Mutating a minibinder against a bacterial AIG2-like protein

A methionine on one of the target's helices gives this site its character, offering a flexible, nonpolar surface beside a phenylalanine and an isoleucine, with polar and charged residues around them. The target is a bacterial gamma-glutamylcyclotransferase AIG2-like domain-containing protein, possibly just one domain of it, and the binder is an 85-residue minibinder. All structures and binding changes described here are computational predictions, not observations.

The target sequence is: MKPLFVYGTLCPGRSNAHILEAIGGEWRPGYVTGTFYARGWGAAADFPGIVLDAHGPRVNGYLFLSDRLAAHWPMLDDFEEGYDRVPVEVTTDDGQQISAWIYQLQPRG

The starting binder is: PPESEELMARYAARLARLRAEFHALMRNRGADIAELERFKGELEEFLAEIESSEDGSEELIREVKVMIVMLDAAIRQKQGGDGAR

Predicted complex (target, then binder):
């Protein structure tokens, strides 16, 4: 089971938190590195996004850990139009390194 | 029992069709709110059917509920421009 790292509207307390709440799981705070954009482009033009960069600034967010994610990846991928789901190394606030999925902005095209 | 297995097979087939429609609607940036609301109604009818069945699975129910929640999010995006993602 690989968790999902979120940094935008899917986060706890944000406008789409209820999507992951309906799946059900646990949350852990952490960060990735990259360039954060308050507005993306293409299908993501009105939504926040990240472009991963191992040497970029920290982007805070949350790991969502759930055994149920495997059943829901196709629907999450459909919901996240304009993003690609890719692997990332997340640093938790308590210092652990966890391999996770993240939705980063698709290349401009 | 064979009757229970047949029902679960029908539910699985219907879920697959609904997932395919979900996929098509999510990728159709021109789908309007009425089209999304119609599809949400189909999901709600299916949810009511599987919730009333002794043979409905918790996982099946959750998958339909998650689709409904995502569809509600898509409708809100079209109505008011809150950054949904």
């Amino acid at each position: 089971m690989k968790p999902l790292f979120v940094y935008g509207t899917l986060c706890p307390g944000r406008s789409n938190a209820h999507i992951l709440e309906a799946i059900g799981g646990e949350w852990r705070p952490g960060y990735v590195t990259g360039t954060f954009y308050a507005r993306g482009w293409g299908a993501a033009a009105d939504f926040p996004g990240i472009v991963l960069d191992a040497h970029g600034p920290r982007v805070n967010g949350y790991l969502f850990l759930s055994d149920r994610l495997a059943a829901h990846w196709p629907m999450l991928d459909d919901f996240e139009e304009g993003y690609d789901r890719v692997p990332v190394e997340v640093t938790t606030d308590d210092g652990q390194q966890i391999s996770a999925w993240i939705y980063q902005l698709q290349p401009r095209g | 029992p064979p009757e229970s297995e047949e029902l679960m097979a029908r539910y699985a087939a219907r879920l697959a069709r609904l997932r395919a429609e979900f996929h098509a609607l999510m990728r159709n940036r021109g789908a309007d709110i009425a089209e999304l609301e119609r599809f949400k109604g189909e999901l709600e009818e299916f949810l009511a059917e599987i919730e009333s069945s002794e043979d409905g699975s918790e996982e099946l129910i959750r998958e339909v509920k998650v689709m409904i929640v995502m569809l509600d999010a898509a409708i809100r995006q079209k109505q008011g421009g809150d950054g949904a993602r």

The binder's third helix lies across the target's Ile19, Met75 and Phe79, its first helix meets Met75 and Asp78, and its C-terminal tail reaches the loops carrying Thr9 and Phe47. Each candidate is made from, and compared with, the best design so far, called the incumbent.

The first candidate is V69A/M70I, in the third helix. Binder Val69 rests on the target's His18 and Ile19, and Met70 on Ile19, Met75, Leu76 and Phe79. In this mutant, predicted target binding is enhanced, and it becomes the incumbent. Ala69 keeps Ile19 and forms a backbone hydrogen bond to His18, Ile70 keeps all its partners but Leu76, and binder Val66 gains Met75. More compact nonpolar side chains may let the helix seat more snugly, though neither mutation is tested alone.

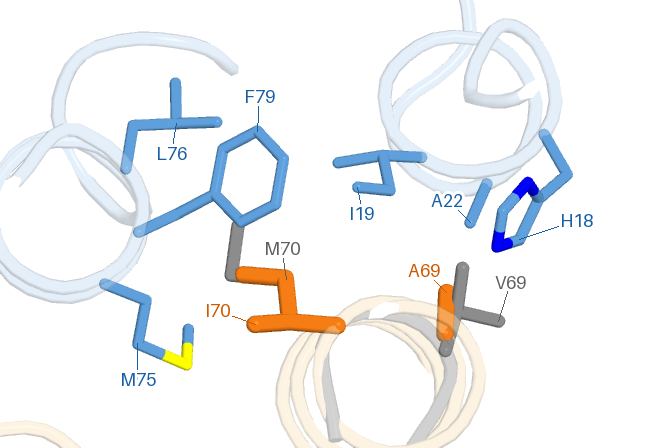
V69A/M70I near the target's His18, Ile19, Met75 and Phe79, with old side chains gray, new ones orange and target residues blue. Here and below, any dashes link polar atoms that lie close in one sampled model; the text goes by what most predictions agree on, which may be fewer bonds.

In A73S/R85K, the binder's third-helix Ala73 starts against target Phe79, while its terminal Arg85 hydrogen-bonds to Thr9 and the Phe79 backbone and lies along Phe47, Phe79, Glu80 and Tyr83. Carrying these mutations, the binder is predicted to bind better than the incumbent, and both are retained. Ser73 hydrogen-bonds to Asn16 and His18, and Lys85 preserves the tail's hydrogen bonds and its contacts with both phenylalanines. A small hydroxyl plausibly suits this polar border of the site, although the lysine may contribute too.

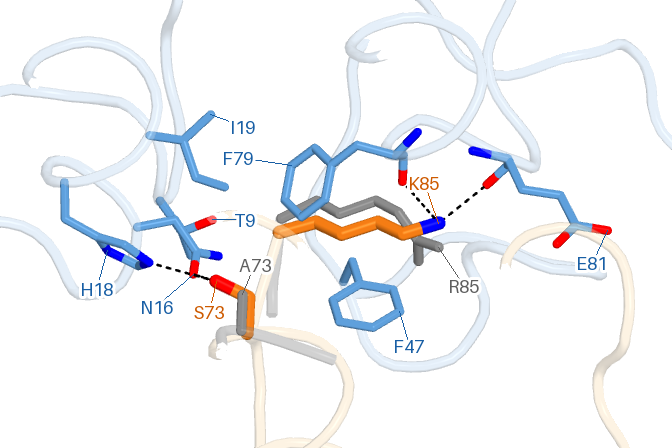
A73S/R85K with the target's Thr9, Asn16, His18, Phe47 and Phe79.

R76F/A84F replaces binder Arg76, which hydrogen-bonds from the third helix to the target's Asn16 and Ser15 backbone, and tail residue Ala84, which touches Phe47 and bonds through its backbone to Thr9 and Asn16. For this variant, the modelled interface binds worse. Phe76 finds no stable partner, and Phe84 contacts Phe47 and Pro48 without the former hydrogen bonds. Aromatic packing apparently fails to repay the polar contacts lost across the two positions.

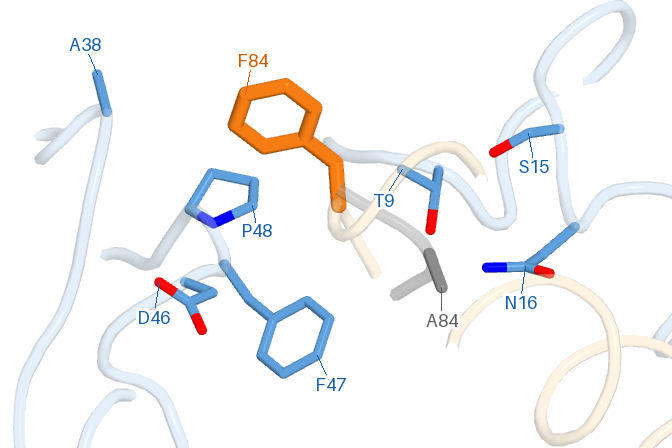
A84F with the target's Thr9, Asn16, Phe47 and Pro48.

E63H/S73D alters the third helix, where binder Glu63 leans on target Met75 and Ser73 bonds to Asn16 and His18. Predicted binding deteriorates sharply. His63 keeps Met75 and adds a hydrogen bond to the Ala71 backbone, while Asp73 retains Asn16, loses His18 and presses against Phe79. The cost of stripping water from a carboxylate beside an aromatic ring is a possible cause.

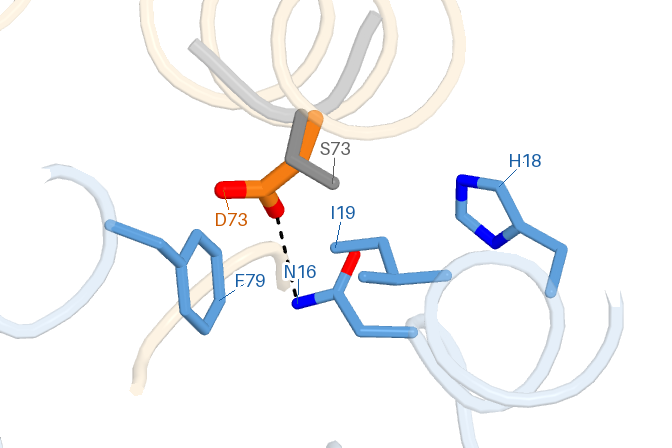
S73D with the target's Asn16, His18 and Phe79.

R62H/Q77E acts on widely separated turns of that helix. Binder Arg62 contacts the target's Ile23, His72 and like-charged Arg68, and Gln77 lies on Phe47. The substitutions greatly reduce predicted affinity. His62 hydrogen-bonds to Arg68 and the Ala22 backbone but gives up Ile23 and His72, and binder Phe22 loses Asp78. Glu77 still meets Phe47, where its charge may be unwelcome near the target's acidic Asp46.

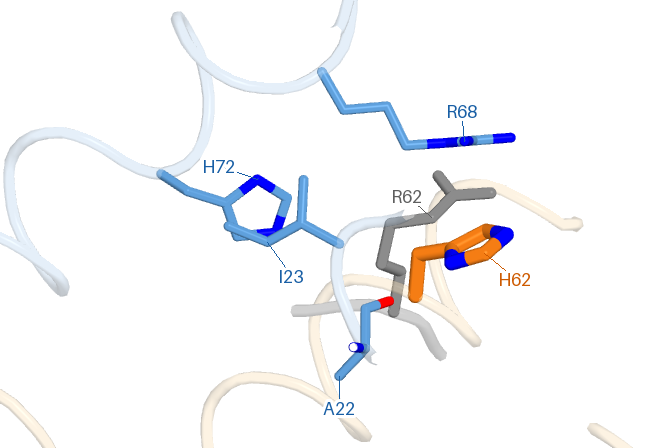
R62H with the target's Ala22, Ile23, Arg68 and His72.

E59I/K85M changes binder Glu59, which only grazes target Ala71 from the third helix, and Lys85, which holds the tail against Thr9, Phe47 and Phe79. The pair is predicted to be affinity-reducing. Ile59 makes no lasting contact, and Met85 merely brushes Thr9, Arg14, Asp46 and Pro48. The loss of the tail's hold is the likelier explanation, suggesting that a long basic side chain helps position it.

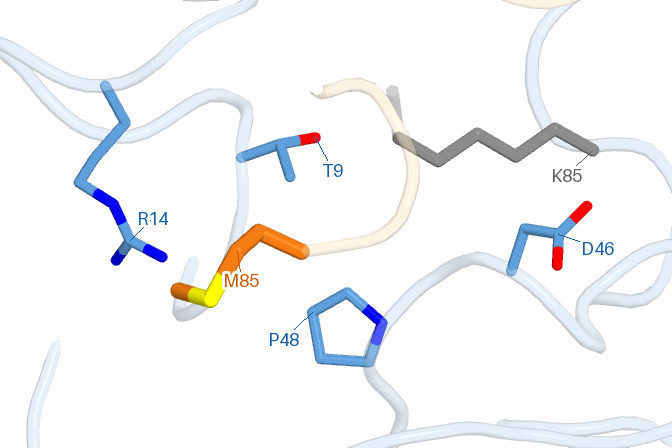
K85M near the target's Thr9, Arg14, Asp46 and Pro48, with the old binder laid onto the new pose.

E59G/S73R returns to the binder's peripheral Glu59 and to Ser73, the partner of target Asn16 and His18. In this mutant, predicted binding is severely diminished. No reliable binding arrangement emerges, so new contacts cannot be assigned. Arginine may be too large for the serine's place, and glycine may destabilize the helix.

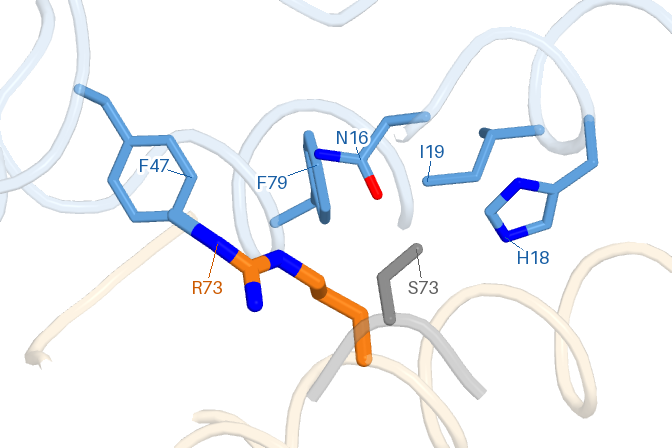
S73R with the target's Asn16, His18, Ile19 and Phe79.

E59D/R62E shortens binder Glu59, near target Ala71, and reverses the charge of Arg62, which sits by Ile23, Arg68 and His72. Carrying these mutations, the binder is expected to bind far worse than the incumbent. Yet Glu62 forms a salt bridge with Arg68 and a hydrogen bond to His72. It does lose Ile23, and Asp59 has no steady partner, but the contacts do not explain so large a decline.

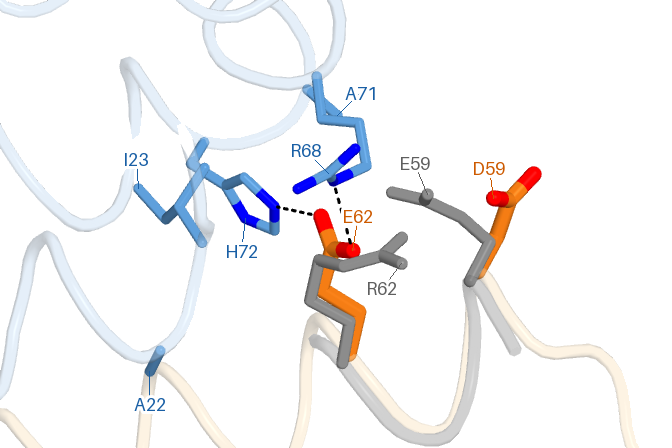
E59D/R62E with the target's Ile23, Arg68, Ala71 and His72.

M26Q/I70R/Q77E/A84S spans the interface. The binder's first-helix Met26 touches target Asp78, Ile70 sits among Ile19, Met75 and Phe79, and Gln77 and Ala84 meet Phe47, with Ala84 also bonded to Thr9 and Asn16. For this variant, the computed interface binds much worse, and its geometry is too uncertain to interpret. Forcing arginine into the nonpolar center is an obvious suspect, though Glu77 also appeared in an earlier large decline.

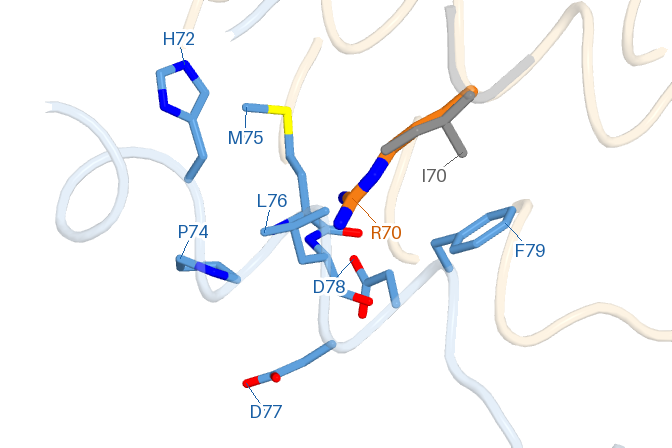
I70R near the target's Met75, Leu76 and Phe79, with the variant laid onto the earlier design's pose.

R62V/R76H replaces binder Arg62, beside the target's Ile23, Arg68 and His72, and Arg76, bonded to Ser15 and Asn16. Predicted binding remains comparable, and the incumbent stays. Val62 touches only Arg68, which now forms a salt bridge with binder Glu58, while His76 has no steady contact. A gain at one position may offset a loss at the other, or Arg76 may simply be dispensable.

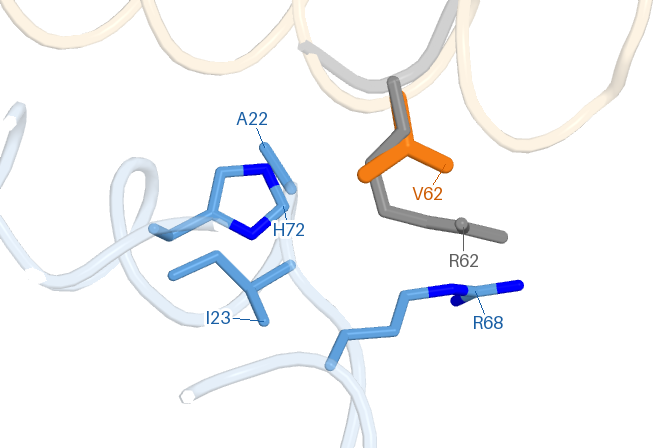
R62V with the target's Ile23, Arg68 and His72.

F22I/R62H pairs a mutation of the binder's first-helix Phe22, which covers target Met75 and Asp78, with another of Arg62, next to Ile23, Arg68 and His72. The substitutions reduce predicted affinity. Ile22 keeps only Met75, and His62 hydrogen-bonds to Arg68 and the backbone of Ala22 and Ile23. Binder Met26 gains Met75 and Phe79, and Glu59 pairs with Arg68, but Glu63 and Val66 leave Met75 and Ala69 leaves Ile19. The new contacts seem not to compensate for looser packing along the third helix.

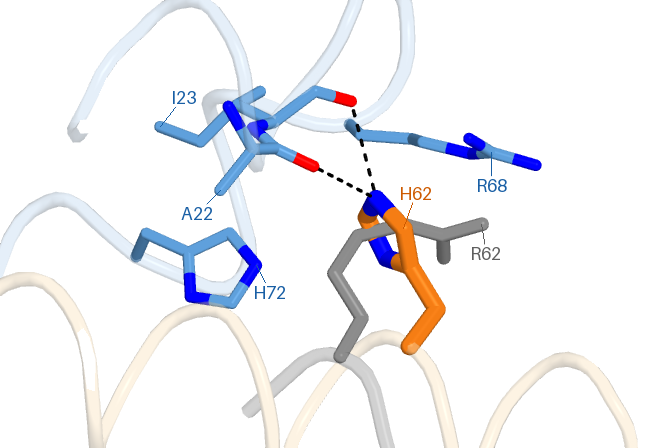
R62H with the target's Ala22, Ile23 and Arg68.

F22Y/E59S/E63L/I70S changes binder Phe22, Glu63 and Ile70, all in contact with target Met75, along with Glu59 near Ala71. The set is predicted to be strongly affinity-reducing. The binder has no dependable placement on the target. Serine probably cannot fill the nonpolar space that Ile70 occupies between Ile19, Met75 and Phe79, although the accompanying mutations prevent a firm attribution.

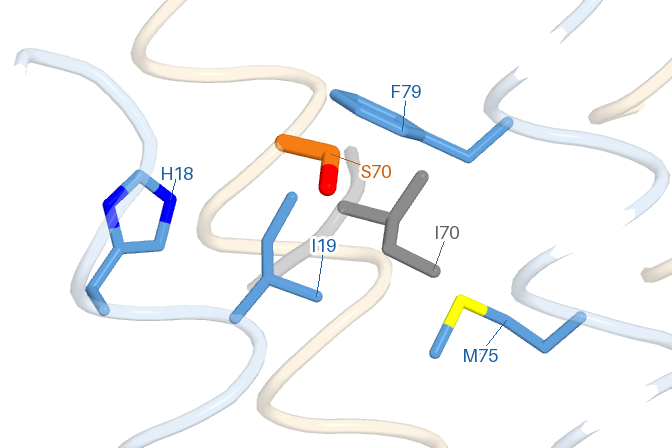
I70S with the target's Ile19, Met75 and Phe79.

R10E/R29K concerns binder Arg10, a first-helix residue with no regular target partner, and Arg29, which touches target Ala43 from a loop. In this mutant, predicted binding is preserved, and the incumbent is unchanged. Glu10 remains out of contact, and Lys29 forms a salt bridge with Glu81. An ion pair at the edge, probably well exposed to water, appears to add little.

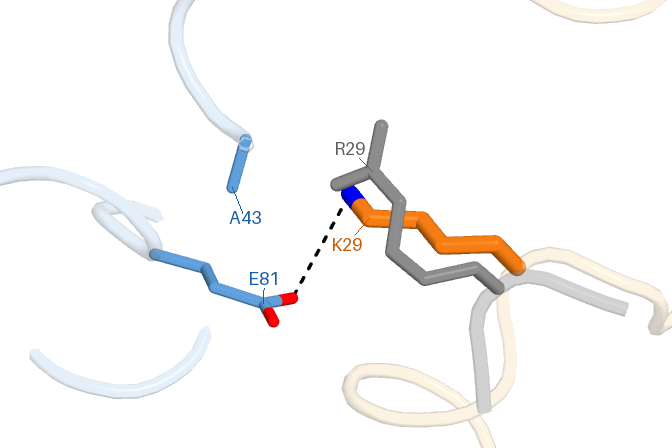
R29K with the target's Ala43 and Glu81.

In R19Q/R62V/E63M/V64A, the binder's first-helix Arg19 skims target Ala71 and Pro74, Arg62 meets Ile23, Arg68 and His72, Glu63 lies on Met75, and Val64 has no steady contact. Carrying these mutations, the binder is predicted to bind better, and it becomes the incumbent. Gln19 reaches Met75, Met63 packs against His72 and Met75, and Ala64 stays clear of the target. Val62 touches Arg68, which again pairs with binder Glu58. Better coverage of Met75 and relief of charge repulsion are both plausible reasons, and the credit belongs to the set.

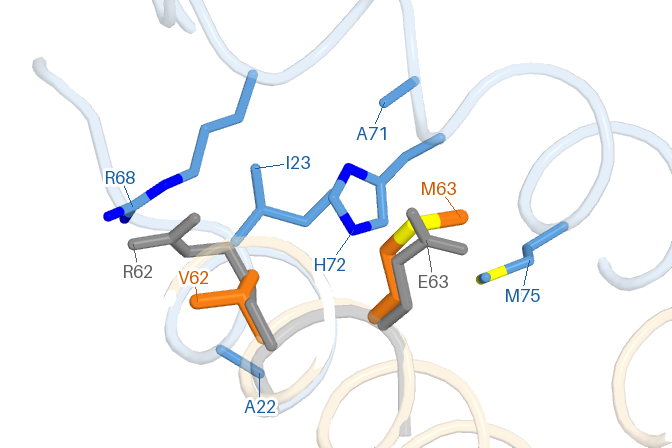
R62V/E63M with the target's Arg68, His72 and Met75.

R27K/G83P involves binder Arg27 in the first helix and Gly83 in the tail, neither in sustained contact with the target. For this variant, the modelled interface binds no differently, and the mutations are not kept. Lys27 remains free and Pro83 just reaches target Asp46, consistent with both positions being peripheral.

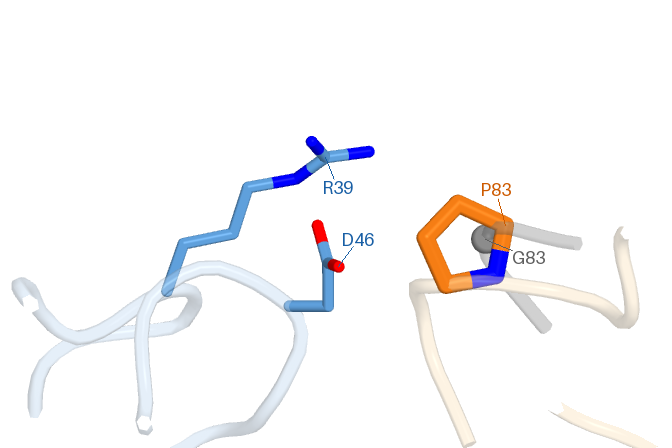
G83P with the target's Arg39 and Asp46.

V62W/V66L/S73A/K85H alters binder Val62, on target Arg68, and Val66, enclosed by Ala22, Ile23, His72 and Met75. It also replaces Ser73, bonded to Asn16, and Lys85, which in this incumbent lies on Phe47 and forms a salt bridge with Asp46. Predicted binding deteriorates severely, and no credible complex is obtained. The larger residues at 62 and 66 may crowd the interface, while the other mutations would remove or weaken polar contacts.

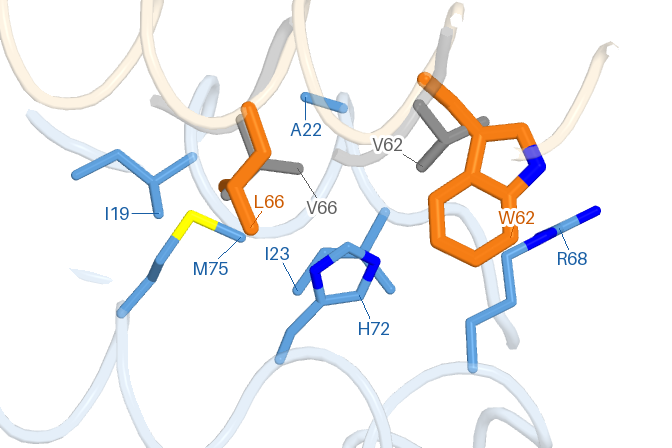
V62W/V66L with the target's Ala22, Ile23, Arg68, His72 and Met75.

The best design overall therefore carries R19Q/R62V/E63M/V64A/V69A/M70I/A73S/R85K. It is predicted to bind far better than the starting binder, with a confidently modelled interface.

Its sequence is: PPESEELMARYAARLARLQAEFHALMRNRGADIAELERFKGELEEFLAEIESSEDGSEELIVMAKVMIAILDSAIRQKQGGDGAK

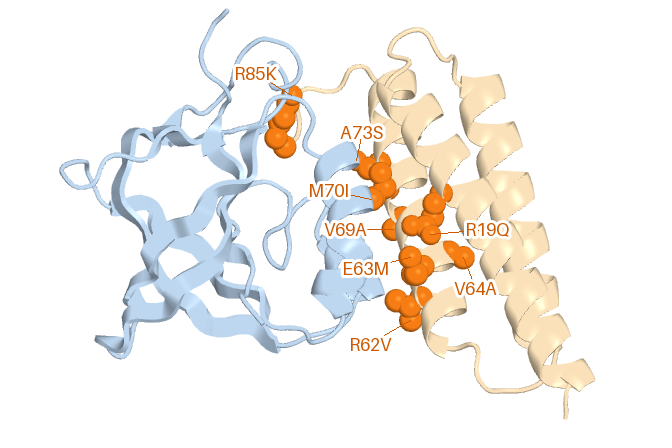
The final complex, with the target pale blue, the binder pale orange and side chains that differ from the start as orange spheres.

The predictions favor a binder that covers the target's Ile19, Met75 and Phe79 with well-fitted nonpolar side chains: isoleucine at binder position 70, compact residues at 66 and 69, and Phe22, Met63 and Met67 around Met75, joined by the neutral Gln19. Beside target Arg68, they favor a small uncharged residue at 62, with Glu58 supplying the opposite charge. The polar border is best served by serine at 73 facing Asn16, neutral glutamine at 77 and a long basic residue at 85 near Asp46 and Phe47. Binder His23 and Arg76 supply further hydrogen bonds, though the first is never varied and the second may be replaceable.

The predictions disfavor charged or small polar residues at 70, either charge at 73, glutamate at 77, and histidine, glutamate or tryptophan at 62. Every mutation here comes with others, so these preferences are inferences from combinations. Taken together, they favor preserving the fit of the nonpolar center over adding salt bridges at its rim.